The target is a MarR family DNA-binding transcriptional regulator from Desulfobacula.

Target sequence: MAEKKLLGYMLGKLHRLHLAAVKEKIKPLDIQPGHLPFIATLLDHETPMIQDDIGSHVFIDKSVAARGIDSLEKKGFLNRSINPENRRQKLVELTNMSRNIKQKLFDSLNKASEELLSALSPEEQDRLMDLLDRMLHGALKR

Starting binder: SAFSGLSDSTLLYVLVLSMYLYVAENGDEEEKKEFADGDEPLPYSPEQIKKMKEVIREQLKKLQ

Predicted starting complex, target first:
Amino acid sequence: MAEKKLLGYMLGKLHRLHLAAVKEKIKPLDIQPGHLPFIATLLDHETPMIQDDIGSHVFIDKSVAARGIDSLEKKGFLNRSINPENRRQKLVELTNMSRNIKQKLFDSLNKASEELLSALSPEEQDRLMDLLDRMLHGALKR
Amino acid sequence: SAFSGLSDSTLLYVLVLSMYLYVAENGDEEEKKEFADGDEPLPYSPEQIKKMKEVIREQLKKLQ
């Protein structure tokens, strides 16, 4: 049984393994991990966003965000248009090609999680998730 | 559950930002390059990291 003082090490290692699994599972979607924040922001907003606001929502410098948005546009994930209310601004929105991208991302995240959980029985997986949820609930109430 | 009050879209946003926060603070050079676009490093300053933490915390507080 692992000692409690190892908790931070174990959580850090598992998180790094999860990041690696996520990266692998999203490869078929042709989305670089560095561009995921832009996709997630556009999905959460549900309406066209001013391009400069996207960088602010994901805490990325305007010039870096512009390059990521340009890459996603070239791949067909989003369109840009002139903001009719301010012609110096561009509006960004997900394309029809991206219609199912939220579900595909969640499927990829689930597959990544299943890879980490595969050493556990279904009952152990349910118990682990319950324990993690209770730990987070307790910590967030403080 | 600790997350039951979030829409699917907001949950995805929180998860993605949390992965970025982790890489910005704790990532090695290879992890940072994987999340960078081209040769650019991750662009997070200490101020941006602090703001990321505040936004994530505020989203999670709404669930209490």

Nothing here was measured in a binding experiment; all structures and outcomes are computed predictions.

Trial 1 changed binder D37 to methionine (D37M), and predicted affinity rose. In its loop, the aspartate had only grazed target Q32, H35, R67 and G68. The methionine settled against target G34, H35, F38 and G68. Glycines leave room on a helix surface, and a flexible nonpolar side chain probably filled that space better than a short charged one. This design became the incumbent.

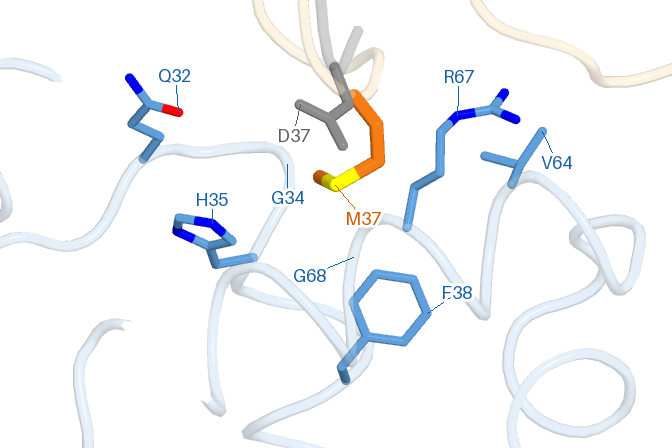
D37M near target G34, H35, F38 and G68, with the old side chain in gray, the new one in orange and target residues in blue. Dashes in these pictures mark polar contacts in a single prediction; the text follows the consensus of the predictions, so the two can differ.

Trial 2 combined L17N and Y20W, both in the binder's first helix, and was predicted to bind worse. Position 17 made only marginal contact either way. Y20 had rested on target P37, whereas the tryptophan lay against target G34, P37 and I60 and hydrogen-bonded to the backbone of P33. Those added contacts did not explain the decline, and neither change was tested alone. The incumbent stayed.

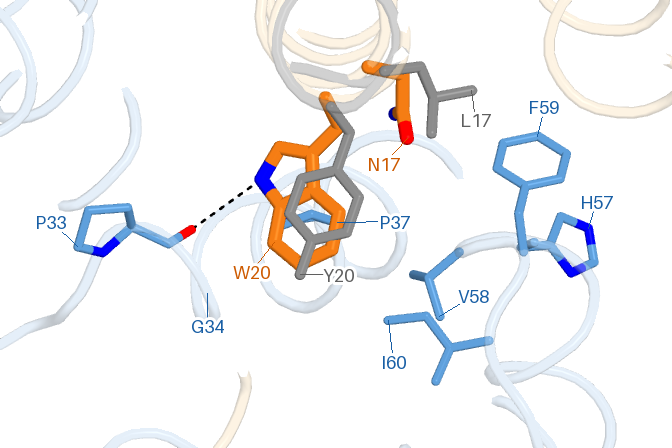
Y20W and L17N near target P33, G34, P37, H57, F59 and I60.

With D8Y and V16H in trial 3, predicted affinity fell sharply, and the pair was dropped. In the first helix, D8 had contacted target K102 and F106, while V16 had nestled among target L36, P37 and A40. A larger, polar histidine may have fitted that nonpolar patch poorly, but the complex could not be modelled reliably, and the tyrosine could also have been responsible.

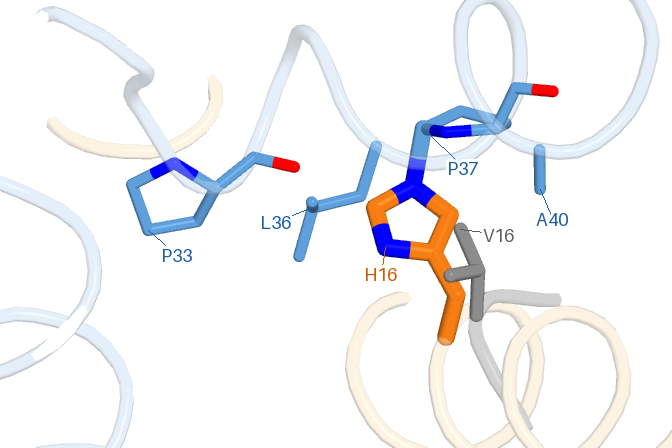
V16H with target P33, L36, P37 and A40.

Trial 4 introduced A2L, L17R, E31V and V55E. Predicted binding was greatly reduced, so the incumbent stood. No dependable binding mode emerged, leaving only the old contacts as clues. Binder A2 had made a backbone hydrogen bond to target D133, and L17 had been at the fringe of the interface. Valine could not keep E31's salt bridge to target R16, and glutamate put a charge where V55 had met target F59. Any of these changes might have contributed.

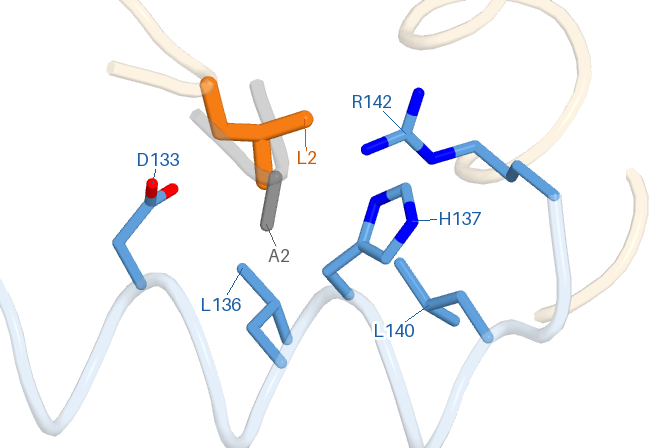
A2L beside target D133, L136, H137 and L140.

Trial 5 paired Y20Q with Y22F in the first helix, and predicted binding improved. The glutamine kept the contact with target P37 and added a hydrogen bond to the backbone of target V58, suggesting that a slim polar side chain suited this spot. Y22 had touched target H15, while the phenylalanine lay across target H15, R16 and L19. Both changes entered the incumbent, although this trial could not divide the credit.

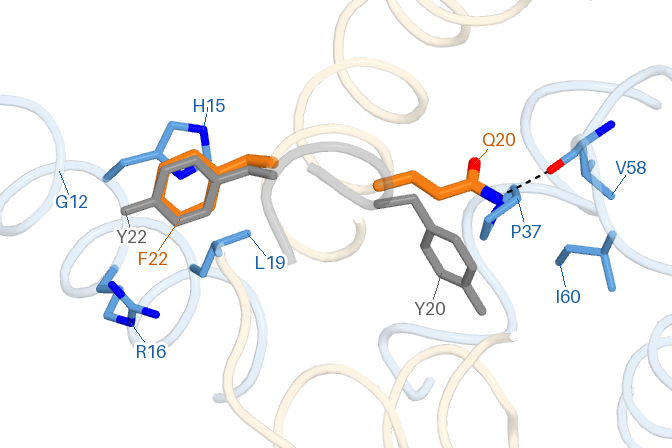
Y22F and Y20Q with target H15, R16, L19, P37 and V58.

In trial 6, L12E, Q20F, Y44F and L60Y together were predicted to be very harmful and were discarded. The modelled placement was too uncertain to read. Binder L12 had sat against target L105 and F106, an unfavorable setting for a carboxylate, and phenylalanine could not make Q20's side-chain hydrogen bond. Binder L60 had leaned on target L140, while Y44 had been only loosely engaged. The charge at position 12 was a plausible but unproven cause.

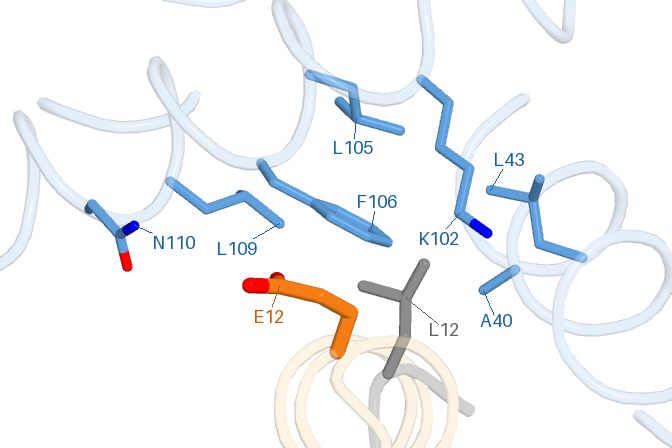
L12E among target L43, K102, L105, F106 and L109.

Trial 7 made a single change in the second helix, E34D, which was predicted to be helpful and was kept. Both residues touched target K23 and P33, formed a salt bridge with K23, and hydrogen-bonded backbone to backbone with target G34. The contacts therefore did not account for the gain, though the shorter side chain may have held the same charge pair with less flexibility to lose.

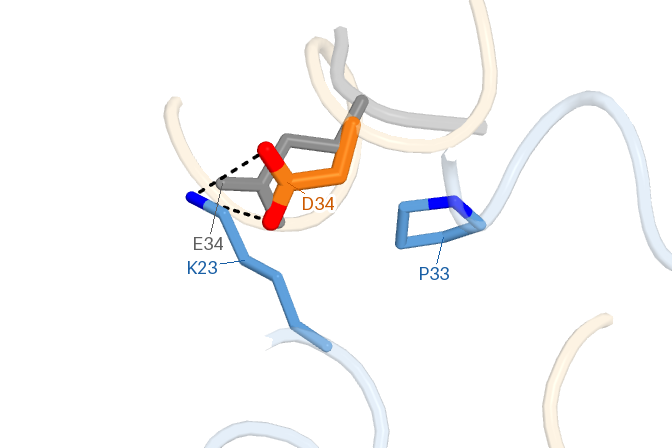
E34D next to target K23 and P33.

L15F and F35Y, in trial 8, left predicted binding essentially unchanged. In the first helix, L15 had just brushed the target, whereas phenylalanine reached target H18 and L109. In the second, the tyrosine kept target P33 but traded P37 for G34. Small gains and losses elsewhere accompanied these shifts, with no net benefit, and the incumbent was retained.

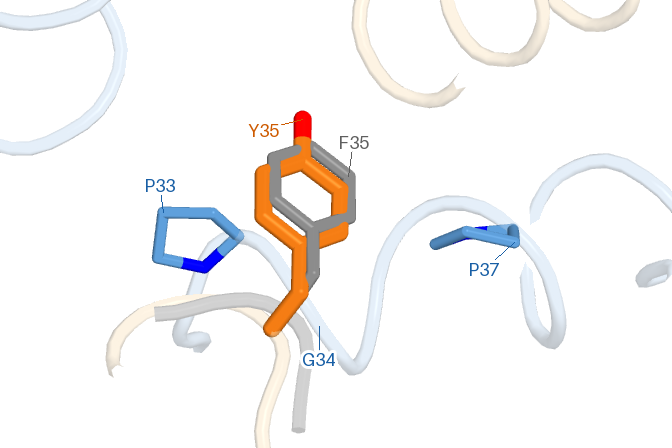
F35Y with target P33, G34 and P37.

Trial 9 tested L63G, near the end of the third helix, and predicted affinity rose. Neither residue had any lasting contact with the target, so the interface offered no explanation. Removing an exposed leucine or loosening the helix end might have mattered. The glycine was carried forward.

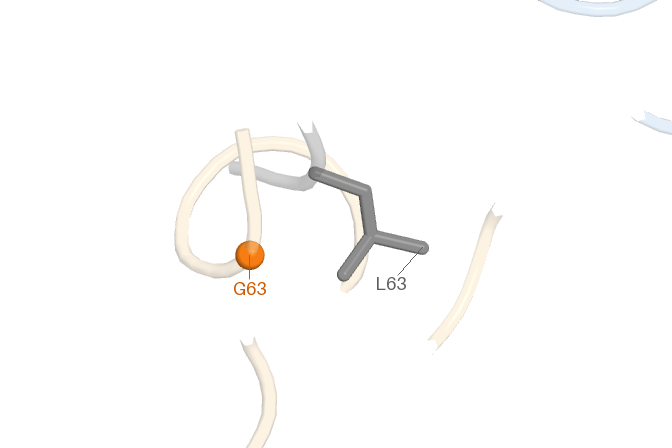
L63G, with no target residue close enough to be drawn.

Trial 10 brought in D8S, Y13R, F35W and V55F, and the design was predicted to bind better. The serine hydrogen-bonded to target K102 and stayed against F106. The arginine preserved what Y13 had done, lying along target A40, T41 and D44 and hydrogen-bonding to the backbone of H57, and it added a salt bridge to D44. The tryptophan extended position 35's contacts from target P33 and P37 to L36, while F55, like the valine before it, met target F59. The new charge pair was an attractive explanation, but it was not isolated. All four changes joined the incumbent.

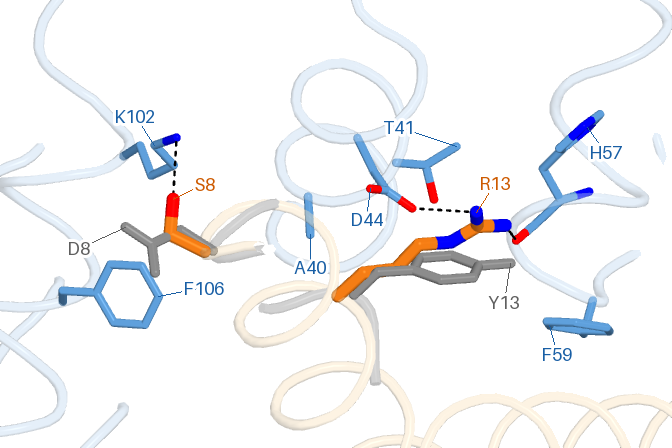
Y13R and D8S with target A40, T41, D44, H57, K102 and F106.

Predicted affinity fell when trial 11 applied A2Q and R13E. The glutamate hydrogen-bonded to target T41, but it gave up the bond to target H57 and replaced the salt bridge with a like charge beside target D44. That repulsion probably hurt. However, the glutamine also lost position 2's backbone hydrogen bond to target D133, so the cost may have been shared. Neither change was kept.

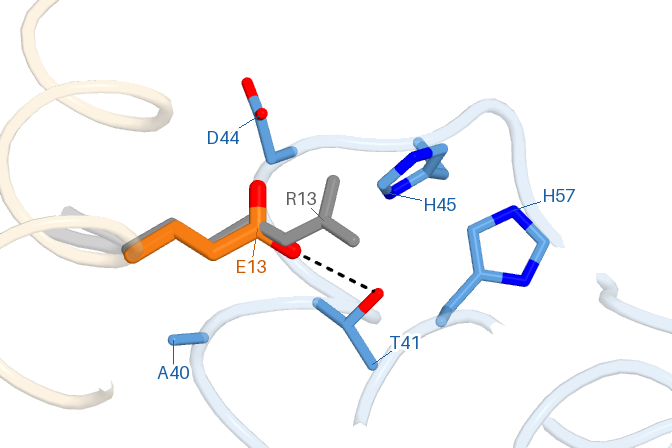
R13E near target A40, T41, D44 and H57.

Trial 12, with L15I and E31M, was predicted to be harmless but no improvement, and the incumbent remained. The isoleucine made firmer contact with target L109. The methionine lay against target R16 and L19, while the salt bridges to R16 from both binder E31 and D28 disappeared. Nonpolar packing may have compensated for the lost charge pairs.

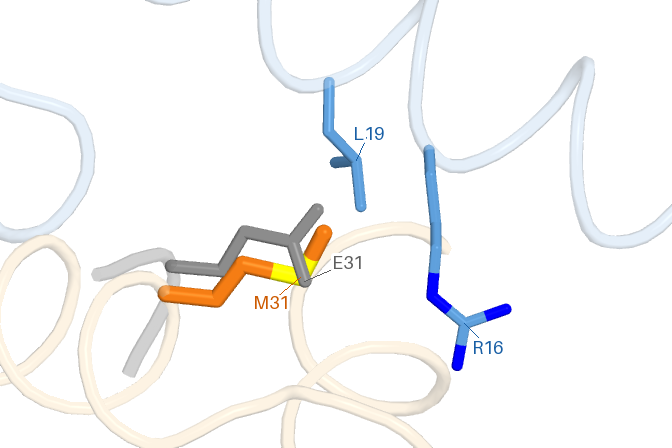
E31M beside target R16 and L19.

L17Q in trial 13 made no real difference to predicted binding and was not adopted. Like the leucine, the glutamine touched target F59, and it added a hydrogen bond to the backbone of target H57. A polar group must shed water to form such a bond, which may explain why it brought no gain.

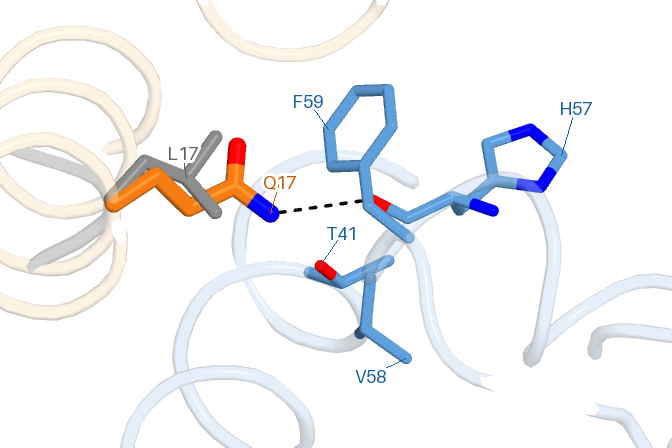
L17Q with target T41, H57, V58 and F59.

Trial 14 reversed an earlier change with W35F, and predicted affinity held steady. The phenylalanine covered target P33 and G34 instead of P33, L36 and P37. Either ring seemed adequate, suggesting that the tryptophan had contributed little to the gain in trial 10. The incumbent kept W35.

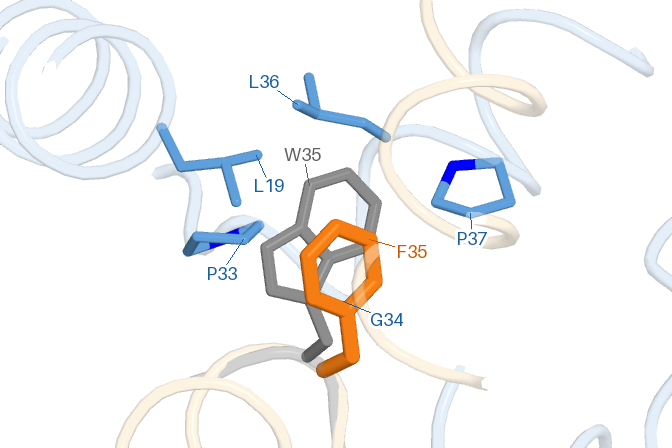
W35F with target P33, G34, L36 and P37.

Trial 15 restored the original tyrosine through F22Y, with predicted binding about the same. Both rings lay across target H15, R16 and L19, so the hydroxyl appeared unimportant. This pointed to Y20Q as the likelier source of the improvement in trial 5, although the surrounding sequence had since changed. F22 stayed.

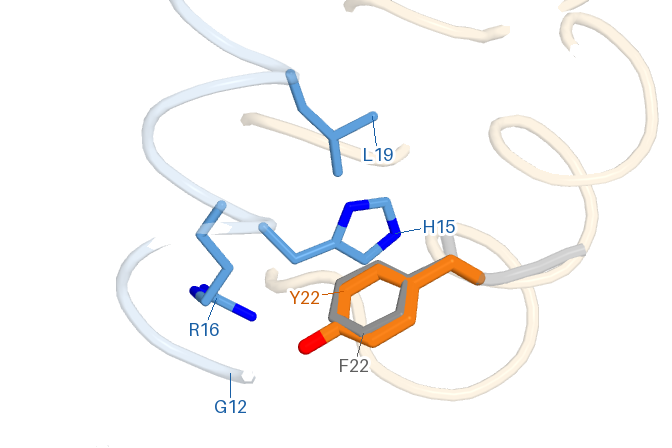
F22Y against target H15, R16 and L19.

Trial 16 combined F22Q, Y44W, M52F and Q64V, and was predicted to bind far worse. The glutamine kept only target H15, losing R16 and L19. Binder W44 stayed on target I60 and gained a hydrogen bond to the backbone of target F59, binder F52 still met that phenylalanine, and V64 settled against target H137 and L140. Losing the ring at position 22 was the most visible damage, though it was not tested alone. The set was rejected.

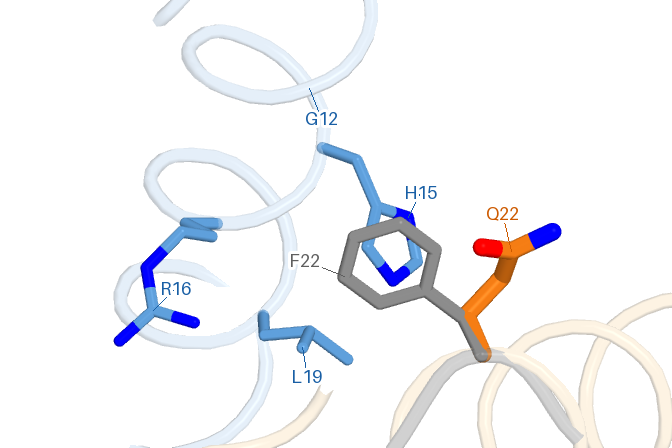
F22Q with target H15, R16 and L19.

The best design overall was the incumbent from trial 10, carrying D8S, Y13R, Y20Q, Y22F, E34D, F35W, D37M, V55F and L63G. Its complex was modelled with confidence, and its predicted binding was far better than the starting binder's.

Final binder: SAFSGLSSSTLLRVLVLSMQLFVAENGDEEEKKDWAMGDEPLPYSPEQIKKMKEFIREQLKKGQ

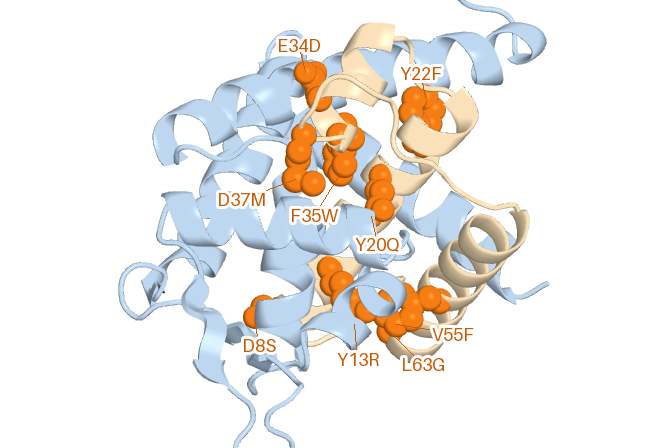
The final complex, with the target in pale blue, the binder in pale orange and side chains that differ from the start as orange spheres.

For this target, the predictions favor a first helix with nonpolar residues at binder positions 11 and 12 against target F106, a compact valine at 16 against target L36, P37 and A40, and an aromatic ring at 22 across target H15, R16 and L19. Its preferred polar partners are serine at 8 for target K102, arginine at 13 for target D44 and glutamine at 20 for the backbone of target V58, though each arrived alongside other changes.

Beyond that helix, they favor aspartate at binder 34 facing target K23, an aromatic ring at 35 on target P33, methionine at 37 against target G34 and F38, and nonpolar residues at 52 and 55 around target F59. Glycine at 63 was predicted to help without touching the target, while positions 15, 17 and 31 tolerated some variation without benefit.

The features to avoid, all inferred from combined changes, are a negative charge beside target D44, charged or bulky polar groups on the nonpolar patches, and loss of the ring at binder 22. Extra contacts alone were no guarantee of better predicted binding.